# Mutating an antibody Fv against a bacterial DUF4286 family protein

The surface this antibody covers on its target, a bacterial DUF4286 family protein, runs along a helix rich in charged residues, through the loop that follows it, and onto neighbouring strands. Broadly, the heavy chain takes the helix and the light chain takes the strands, and they meet over the loop.

Target sequence: MLYLKKNMNLMLTASCNDADKFKEFAYDRIKHEFSDWCDNSKSIFAKIDQNTVIELFFDVNPSKLKEWLSKKSTKDIFETHNFIPTRYKFDKLEF

Starting Fv: VH: EVTLKESGPALVKPTQTLTLTCTFSGFSDDDDGMRVGWIRQPPGKALEWLANIYSEDLNNYNPSLKNRLTISKDTSKNQVVLTMTNMDPVDTATYYCARVEDFTFDVWGQGTMVTVSS VL: DIQMTQSPSSLSASVGDRVTITCLASEDIRENVAWYQQKPGKAPKLLIYAADKLQSGVPSRFSGSGSGTDYTLTISSLQPEDFATYYCQQYRSINRTFGGGTKVEIK

A model of the two together, with the target as the first chain:
């Protein structure tokens, strides 16, 4: 049984082989595709160190993200750069 | 249902170049979906990763062997080819090809024994 | 290179025993570890990936655990077909490295 999923905000932390090469040869090249599953005007990339990045995505459609992650081209890029993310949901806090 | 099979010479002389072929069968509709790695195992010793290929232009090599290794695809034959130059008796091993899935090797060929001897 | 130190190098156990095999990584590998089983004369078979995720078709008596540098493969009730050598493998780095193996012998 398929459930309707609400959009969410995602943060990921990821290990990778070389954060600078990943930014230049992967993230920057595939960023236009993120519009298929999130509000890409708000996407954020942050290099933490040479082997660690953080990415933020806003208003993410979970079903479309899952579809995009399943693409051969996406998997090949992740594998080539050894880009292994851990994903967390987050919400904006209002005080 | 997915199978891989290694082929190549069983005996190679020192300094020669080894060429190994991995033939992939039972795959889905997309031949470009072949993601293959090579791993070797000297007799009685641990496994050693050699190289992965994901697409024609996307591959990784074991850095200690990078200058000796070339991995390529022949999509017309559903094959992946590994070439290793300047073979030495220390390179005697069983050579495996395996499917790469989620950063690991989930389907393996039977392996082919390569002996490097004068 | 990330070194994987696997222990013990061999063990003997009886059918039904609980068996524990460990791997120590030389640095934090963020649960990017796989476990393989290799029977004599055969290719390795993937058992566990991502430290604790069971590969499809692998019996539930196999389990993995750990974090940081310390990882464990457990066989909850050893069966005769579990006679094999077991290898851990890190994939935190592109240069995948394997442990030295643990040979499990059935008494």
């Amino acid at each position: 049984m398929l459930y309707l999923k609400k959009n969410m905000n995602l943060m990921l932390t990821a290990s990778c082989n070389d954060a600078d090469k990943f930014k230049e040869f992967a993230y920057d090249r595939i960023k236009h595709e993120f519009s298929d599953w999130c509000d890409n005007s708000k996407s954020i990339f942050a290099k933490i160190d040479q082997n660690t990045v953080i990415e933020l995505f806003f208003d993410v459609n979970p079903s479309k993200l899952k579809e995009w992650l399943s693409k051969k081209s996406t998997k090949d890029i992740f594998e080539t750069h050894n880009f292994i993310p851990t994903r967390y949901k987050f919400d904006k806090l209002e005080f | 249902e997915v199978t891989l099979k290694e082929s190549g010479p069983a005996l190679v002389k020192p300094t020669q170049t080894l060429t190994l072929t991995c033939t992939f069968s039972g795959f889905s509709d997309d031949d470009d979906g072949m993601r293959v790695g090579w791993i070797r195992q000297p007799p009685g010793k641990a496994l050693e990763w050699l190289a992965n290929i994901y697409s024609e232009d996307l591959n990784n090599y074991n850095p200690s062997l990078k200058n000796r290794l070339t991995i390529s695809k022949d999509t017309s034959k559903n094959q992946v080819v590994l070439t290793m130059t300047n073979m030495d008796p220390v390179d005697t091993a069983t050579y495996y090809c395996a499917r790469v899935e989620d950063f690991t090797f989930d389907v393996w060929g039977q392996g082919t024994m390569v002996t490097v001897s004068s | 290179d990330i070194q994987m130190t696997q222990s013990p190098s061999s063990l003997s156990a009886s059918v039904g025993d609980r068996v524990t095999i460990t791997c120590l990584a030389s640095e934090d590998i963020r649960e990017n570890v796989a476990w393989y089983q290799q029977k004599p004369g055969k290719a390795p078979k993937l058992l566990i990936y991502a430290a604790d995720k069971l590969q499809s078709g692998v019996p539930s008596r196999f389990s993995g655990s750990g974090s940081g540098t310390d990882y464990t493969l457990t066989i909850s009730s050893l069966q005769p077909e579990d006679f094999a050598t077991y290898y851990c493998q890190q994939y935190r780095s592109i240069n995948r490295t394997f442990g030295g193996g643990t040979k499990v012998e059935i008494k």

Every structure and every shift in binding described here comes from computation, not measurement. Numbering is sequential along each chain rather than by an antibody scheme. Each step makes one mutation in the baseline, meaning the best design so far.

## The heavy chain at the helix's acidic residues

Step 1 is heavy-chain D102→F in CDR-H3, where the aspartate hydrogen-bonds to target E79 through its backbone. Predicted binding is reduced, and the baseline stays. Phenylalanine keeps that bond, so the contacts don't explain the loss. Possibly a large hydrophobic ring finds nowhere to bury itself here.

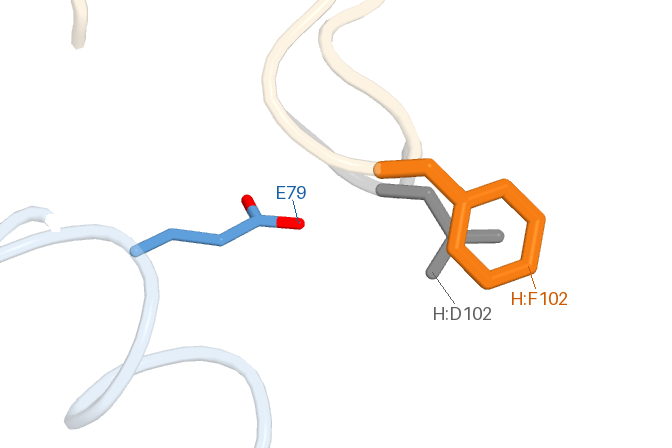
Heavy-chain D102→F beside target E79, with the old side chain gray, the new one orange and target residues blue. Only one of the repeated predictions is pictured each time, with dashes for its possible hydrogen bonds; the discussion ignores those that don't recur across predictions.

Step 2 makes heavy-chain R35→W in CDR-H1. The arginine forms a salt bridge with target D76, while also lying near the positive charge of target K75. The variant is expected to be a much weaker binder and is dropped. It cannot be placed reliably on the target, so its contacts are unknown. Losing the salt bridge and adding a rigid, bulky ring could both contribute.

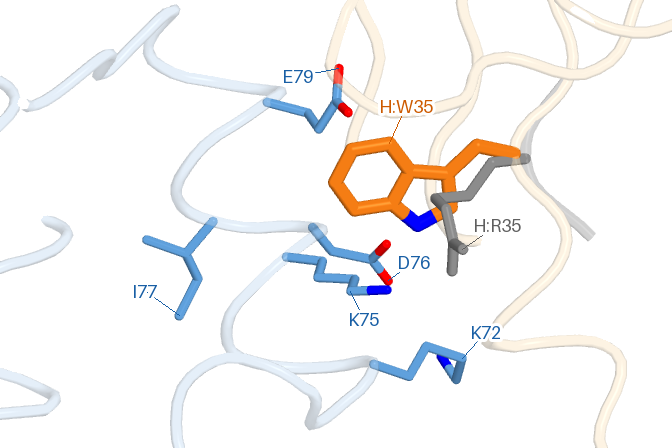
Heavy-chain R35→W laid onto the earlier design's pose, with target K72, K75, D76, I77 and E79.

## CDR-L3 and the loop after the helix

In step 3, light-chain R92→H replaces an arginine that rests against target S15 and makes a backbone hydrogen bond to target N82. Predicted binding is improved, and this becomes the baseline. Histidine keeps the backbone bond and gives up the S15 contact, while light-chain R30 gains a hydrogen bond to target T86. A shorter, mostly neutral side chain may let the neighbouring CDR-L1 settle better on the strands.

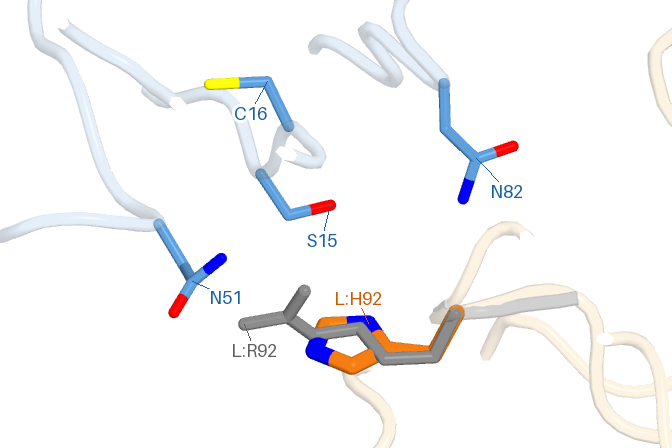
Light-chain R92→H with target S15, C16, N51 and N82.

Step 4 is light-chain R96→S. This arginine, hydrogen-bonded to target N82 at the start, forms a salt bridge with target E79 in the current baseline. Predicted binding is sharply reduced, so arginine stays. The model finds no dependable arrangement for the complex, but serine is probably too short to reach either partner.

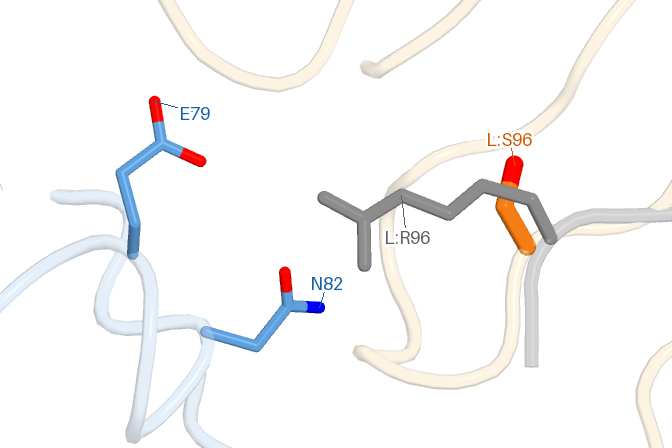
Light-chain R96→S laid onto the earlier design's pose, with target E79 and N82.

## The helix flank, the strands and the loop

Step 5, heavy-chain L58→I, alters a CDR-H2 leucine lying against target D76 and T80. The result is expected to be a weaker binder and is set aside. Isoleucine touches T80 but no longer D76, and heavy-chain Y54 loses its own contact with T80. The two side chains are isomers, which suggests that shape matters: branching nearer the backbone seems to fit this helix less well.

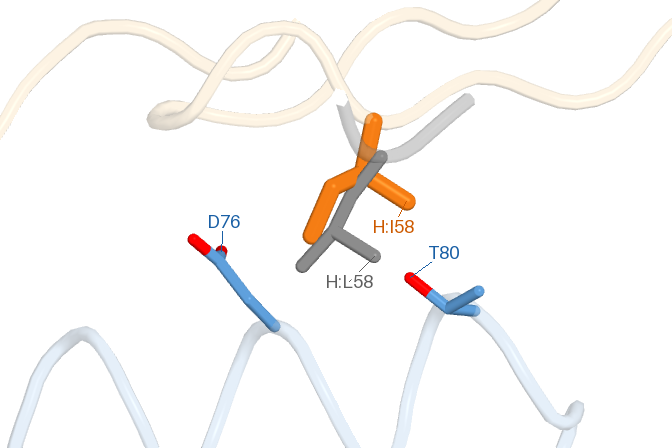
Heavy-chain L58→I against target D76 and T80.

Step 6 brings light-chain R30→L to CDR-L1, where the arginine hydrogen-bonds to target T13 and T86 and leans on target A14. Predicted binding is reduced, and the mutation is discarded. Leucine only grazes target S15, and heavy-chain D102 now sits near the like charge of target E79. The threonine hydroxyls on these strands likely suit a long hydrogen-bond donor, a role leucine cannot fill.

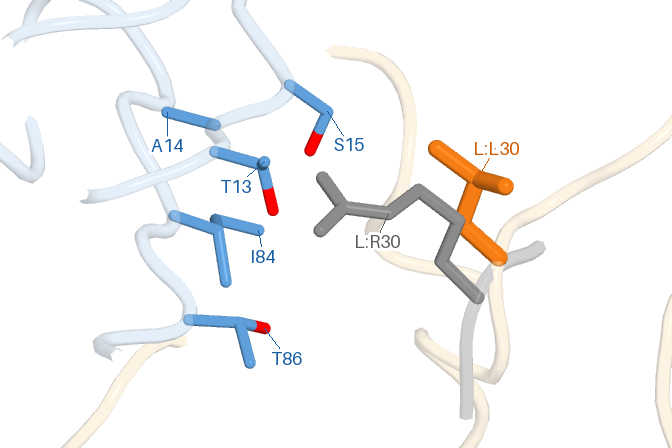
Light-chain R30→L with target T13, A14, S15, I84 and T86.

Step 7 is light-chain H92→L, at the histidine whose backbone bonds to target N82. This gives a large reduction in predicted binding, so histidine is kept. The backbone bond survives, but light-chain R30 loses its bond to target T13 and heavy-chain F103 loses touch with target F83, among other shifts. Since arginine, histidine and leucine all make the backbone bond, the side chain probably acts indirectly, with compact, polar histidine best supporting its neighbours.

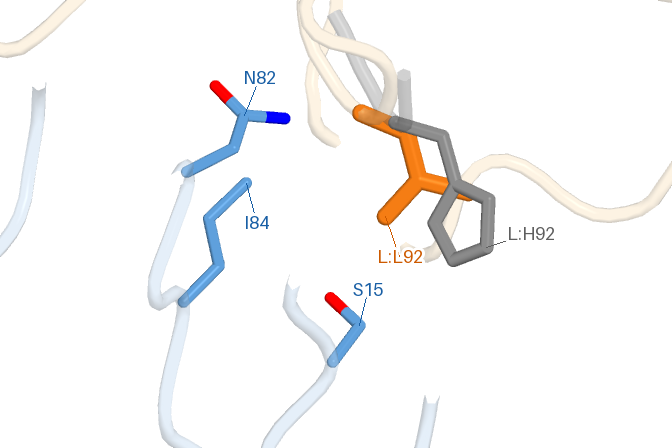
Light-chain H92→L with target S15, N82 and I84.

## The heavy-chain aromatics along the helix

Step 8 makes heavy-chain F103→K in CDR-H3. The phenylalanine nestles among target F78, E79, N82, F83 and I84, and its backbone hydrogen-bonds to E79. A far weaker binder is expected, and the baseline holds. Lysine contacts only E79, and the antibody shifts on the target. Heavy-chain E101 loses its salt bridge with target K75, and light-chain R30 its bond to target T13. A flexible, charged chain is presumably a poor filler for this partly hydrophobic niche.

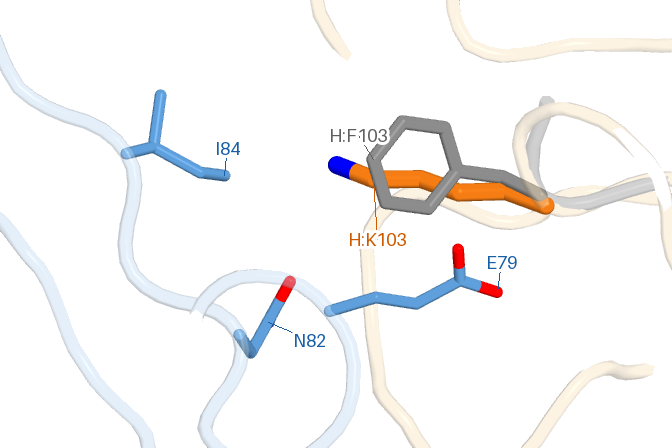
Heavy-chain F103→K with target E79, N82 and I84, the old binder laid onto the new pose.

Step 9 tries heavy-chain F103→N, replacing the same ring between the target's helix and I84. Predicted binding is greatly reduced, and phenylalanine remains. Asparagine keeps the backbone bond and contact with target E79 but loses the rest of the niche, and the salt bridge from heavy-chain E101 to target K75 goes again. As both a charged and a neutral replacement fare badly, the missing ring is the likely common cause.

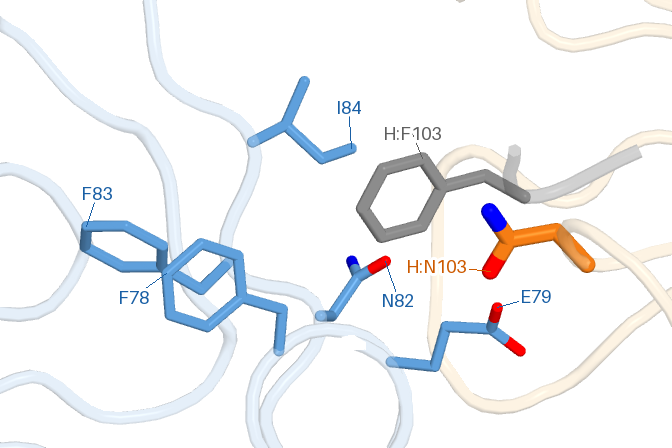
Heavy-chain F103→N with target F78, E79, N82, F83 and I84.

Step 10 is heavy-chain Y54→F in CDR-H2. The tyrosine lies across target D76, E79 and T80, with a backbone hydrogen bond to target K72. This variant is expected to be a stronger binder and becomes the baseline, with light-chain H92 carried along. Phenylalanine keeps all those contacts, while light-chain R30 loses its bond to target T86, so the contacts don't account for the gain. Perhaps the hydroxyl was partly shielded from water without a good partner in return.

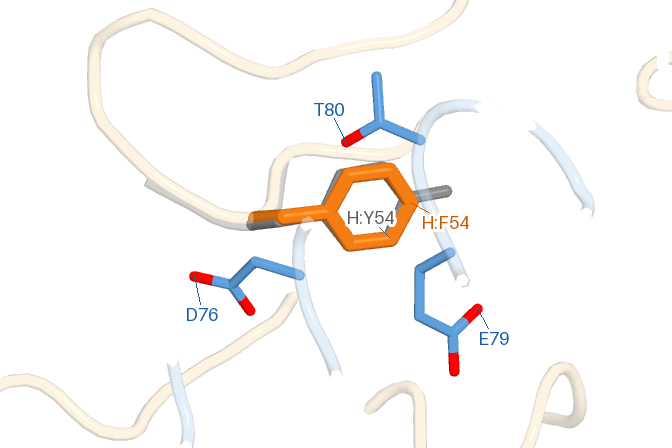
Heavy-chain Y54→F against target D76, E79 and T80.

## Around target I84 and K72

In step 11, light-chain Y91→M changes a CDR-L3 tyrosine that sits against target I84 and bonds through its backbone to target N82. Predicted binding is strongly reduced, and the mutation is not kept. Methionine retains the backbone bond but loses the I84 contact. A flexible chain may be unable to supply the broad, firm surface of a ring.

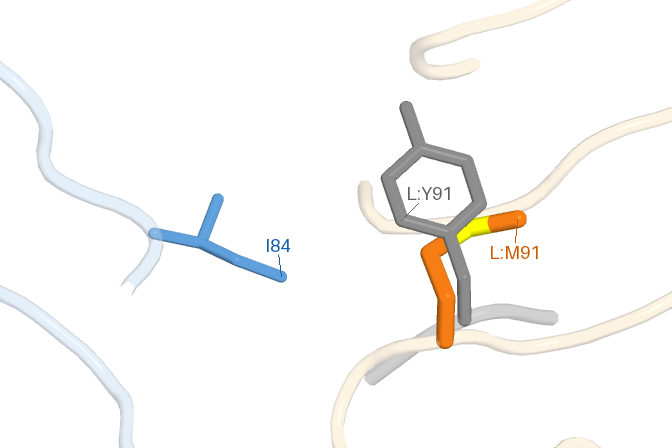
Light-chain Y91→M beside target I84.

Step 12, heavy-chain G33→S, adds a side chain where CDR-H1 just brushes target K72. Predicted binding is essentially unchanged, so the baseline keeps glycine. Serine makes the same glancing contact, suggesting there is room for a small side chain but little for it to gain.

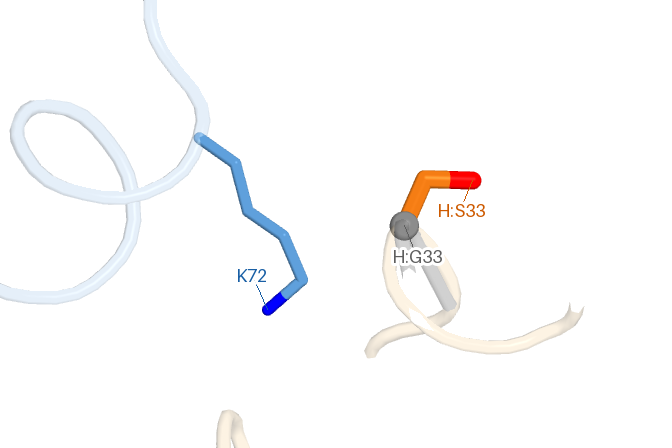
Heavy-chain G33→S beside target K72.

Step 13 is light-chain Y91→I, again at the tyrosine contacting target I84 and N82. The variant is expected to bind much more weakly and is dropped. Isoleucine keeps both the backbone bond to N82 and the contact with I84, so merely touching I84 is not enough. The ring's shape, or the support it gives nearby antibody loops, may be what methionine and isoleucine both lack.

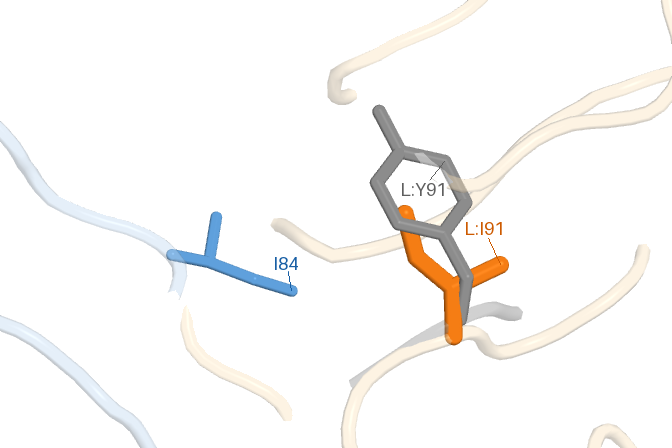
Light-chain Y91→I beside target I84.

Step 14 makes light-chain Y91→F, removing the hydroxyl from the ring next to target I84. This leaves predicted binding about the same, and tyrosine stays in the baseline. Phenylalanine preserves the I84 contact and the backbone bond to target N82. Together, the variants point to a need for an aromatic ring, with the hydroxyl optional.

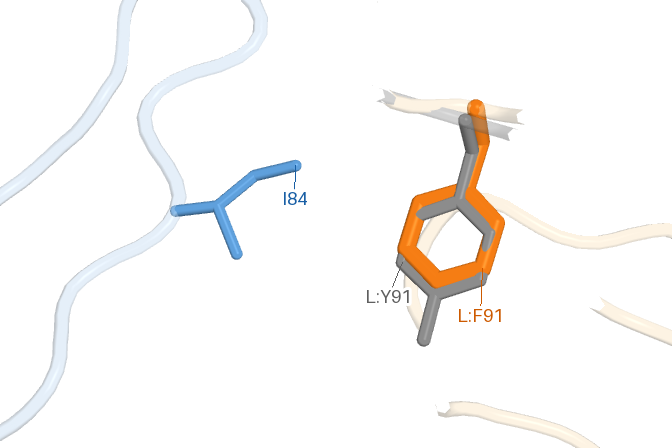
Light-chain Y91→F beside target I84.

## Around target E79 and N82

Step 15 is heavy-chain D102→N, at the aspartate whose backbone bonds to target E79. Predicted binding shows no real change, and aspartate is retained. Asparagine only skims E79, so neither that bond nor the negative charge looks essential, although their losses could offset each other. Set beside the phenylalanine in step 1, this suggests a preference for a small polar residue.

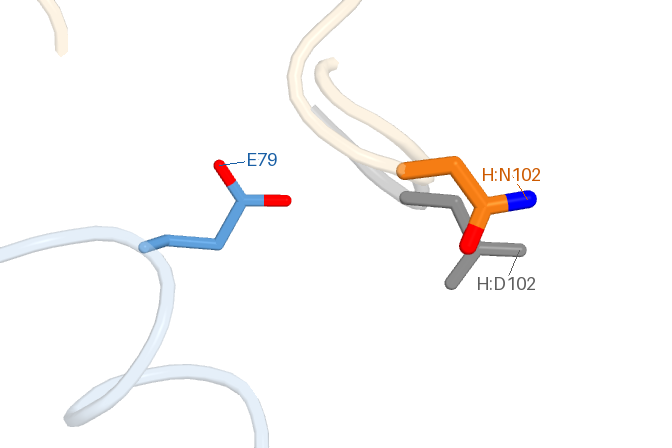
Heavy-chain D102→N beside target E79.

Step 16, heavy-chain V100→N, replaces a CDR-H3 valine in faint contact with target E79. A weaker binder is expected, so valine stays. Asparagine's contact is just as faint, but heavy-chain D102 ends up close to the like-charged E79. That pairing recurs in several variants with reduced predicted binding and may be a symptom of a disturbed fit. Valine plausibly helps hold the loop's shape.

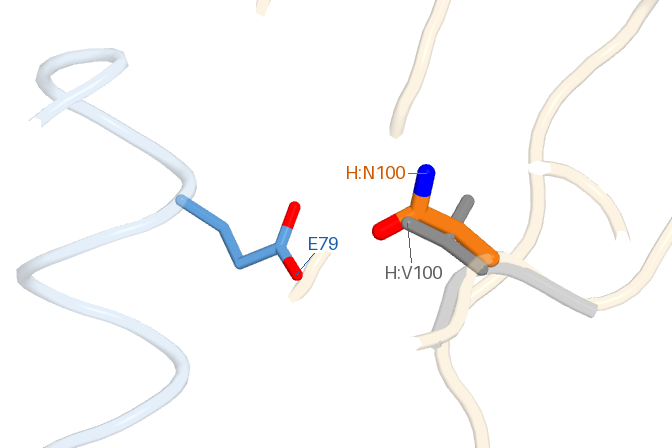
Heavy-chain V100→N beside target E79.

Step 17 makes light-chain R96→K, where the arginine hydrogen-bonds to target N82 in this baseline. Predicted binding is reduced, and arginine is kept. Lysine still bonds to N82, while heavy-chain D102 again approaches target E79. The loss is milder than with serine, though from a different baseline. Length and positive charge therefore seem to help, with arginine's flat, multi-donor tip fitting best.

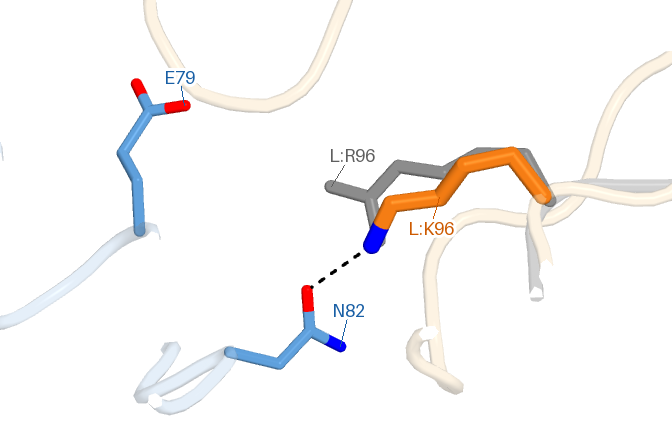
Light-chain R96→K with target E79 and N82.

## The interface as a whole

The best design carries light-chain R92→H and heavy-chain Y54→F. It is expected to be a stronger binder than the starting Fv, and its interface is modelled with confidence.

Final Fv: VH: EVTLKESGPALVKPTQTLTLTCTFSGFSDDDDGMRVGWIRQPPGKALEWLANIFSEDLNNYNPSLKNRLTISKDTSKNQVVLTMTNMDPVDTATYYCARVEDFTFDVWGQGTMVTVSS VL: DIQMTQSPSSLSASVGDRVTITCLASEDIRENVAWYQQKPGKAPKLLIYAADKLQSGVPSRFSGSGSGTDYTLTISSLQPEDFATYYCQQYHSINRTFGGGTKVEIK

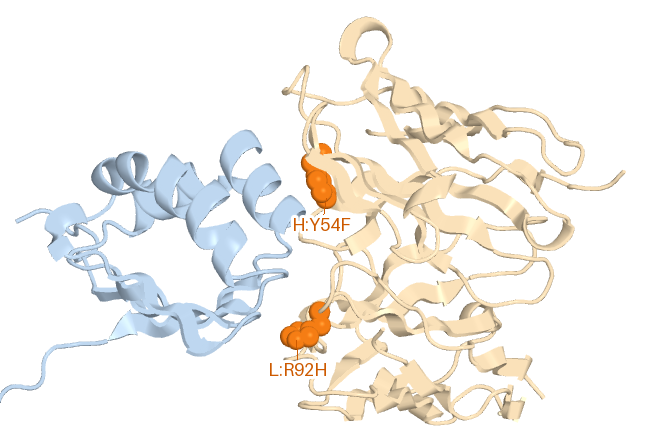
The whole final complex, with the target pale blue, the binder pale orange and the side chains that differ from the start as orange spheres.

The predictions favor an aromatic centre: heavy-chain F103 in the niche lined by target F78, F83 and I84, and tyrosine or phenylalanine at light-chain 91 beside it. Along the helix, they prefer phenylalanine at heavy-chain 54 and leucine at heavy-chain 58. At light-chain 92, histidine does best of the residues tried.

Around that centre, they favor arginines reaching polar partners: heavy-chain R35 to target D76, light-chain R96 to target N82 or E79, and light-chain R30 to target T13. There is some freedom for glycine or serine at heavy-chain 33, and for aspartate or asparagine at heavy-chain 102.

The predictions argue against non-aromatic replacements for the central rings, hydrophobic residues in place of the polar ones tested, and asparagine at heavy-chain 100. Even conservative swaps deserve care on this surface, since isoleucine at heavy-chain 58 and lysine at light-chain 96 both reduce predicted binding.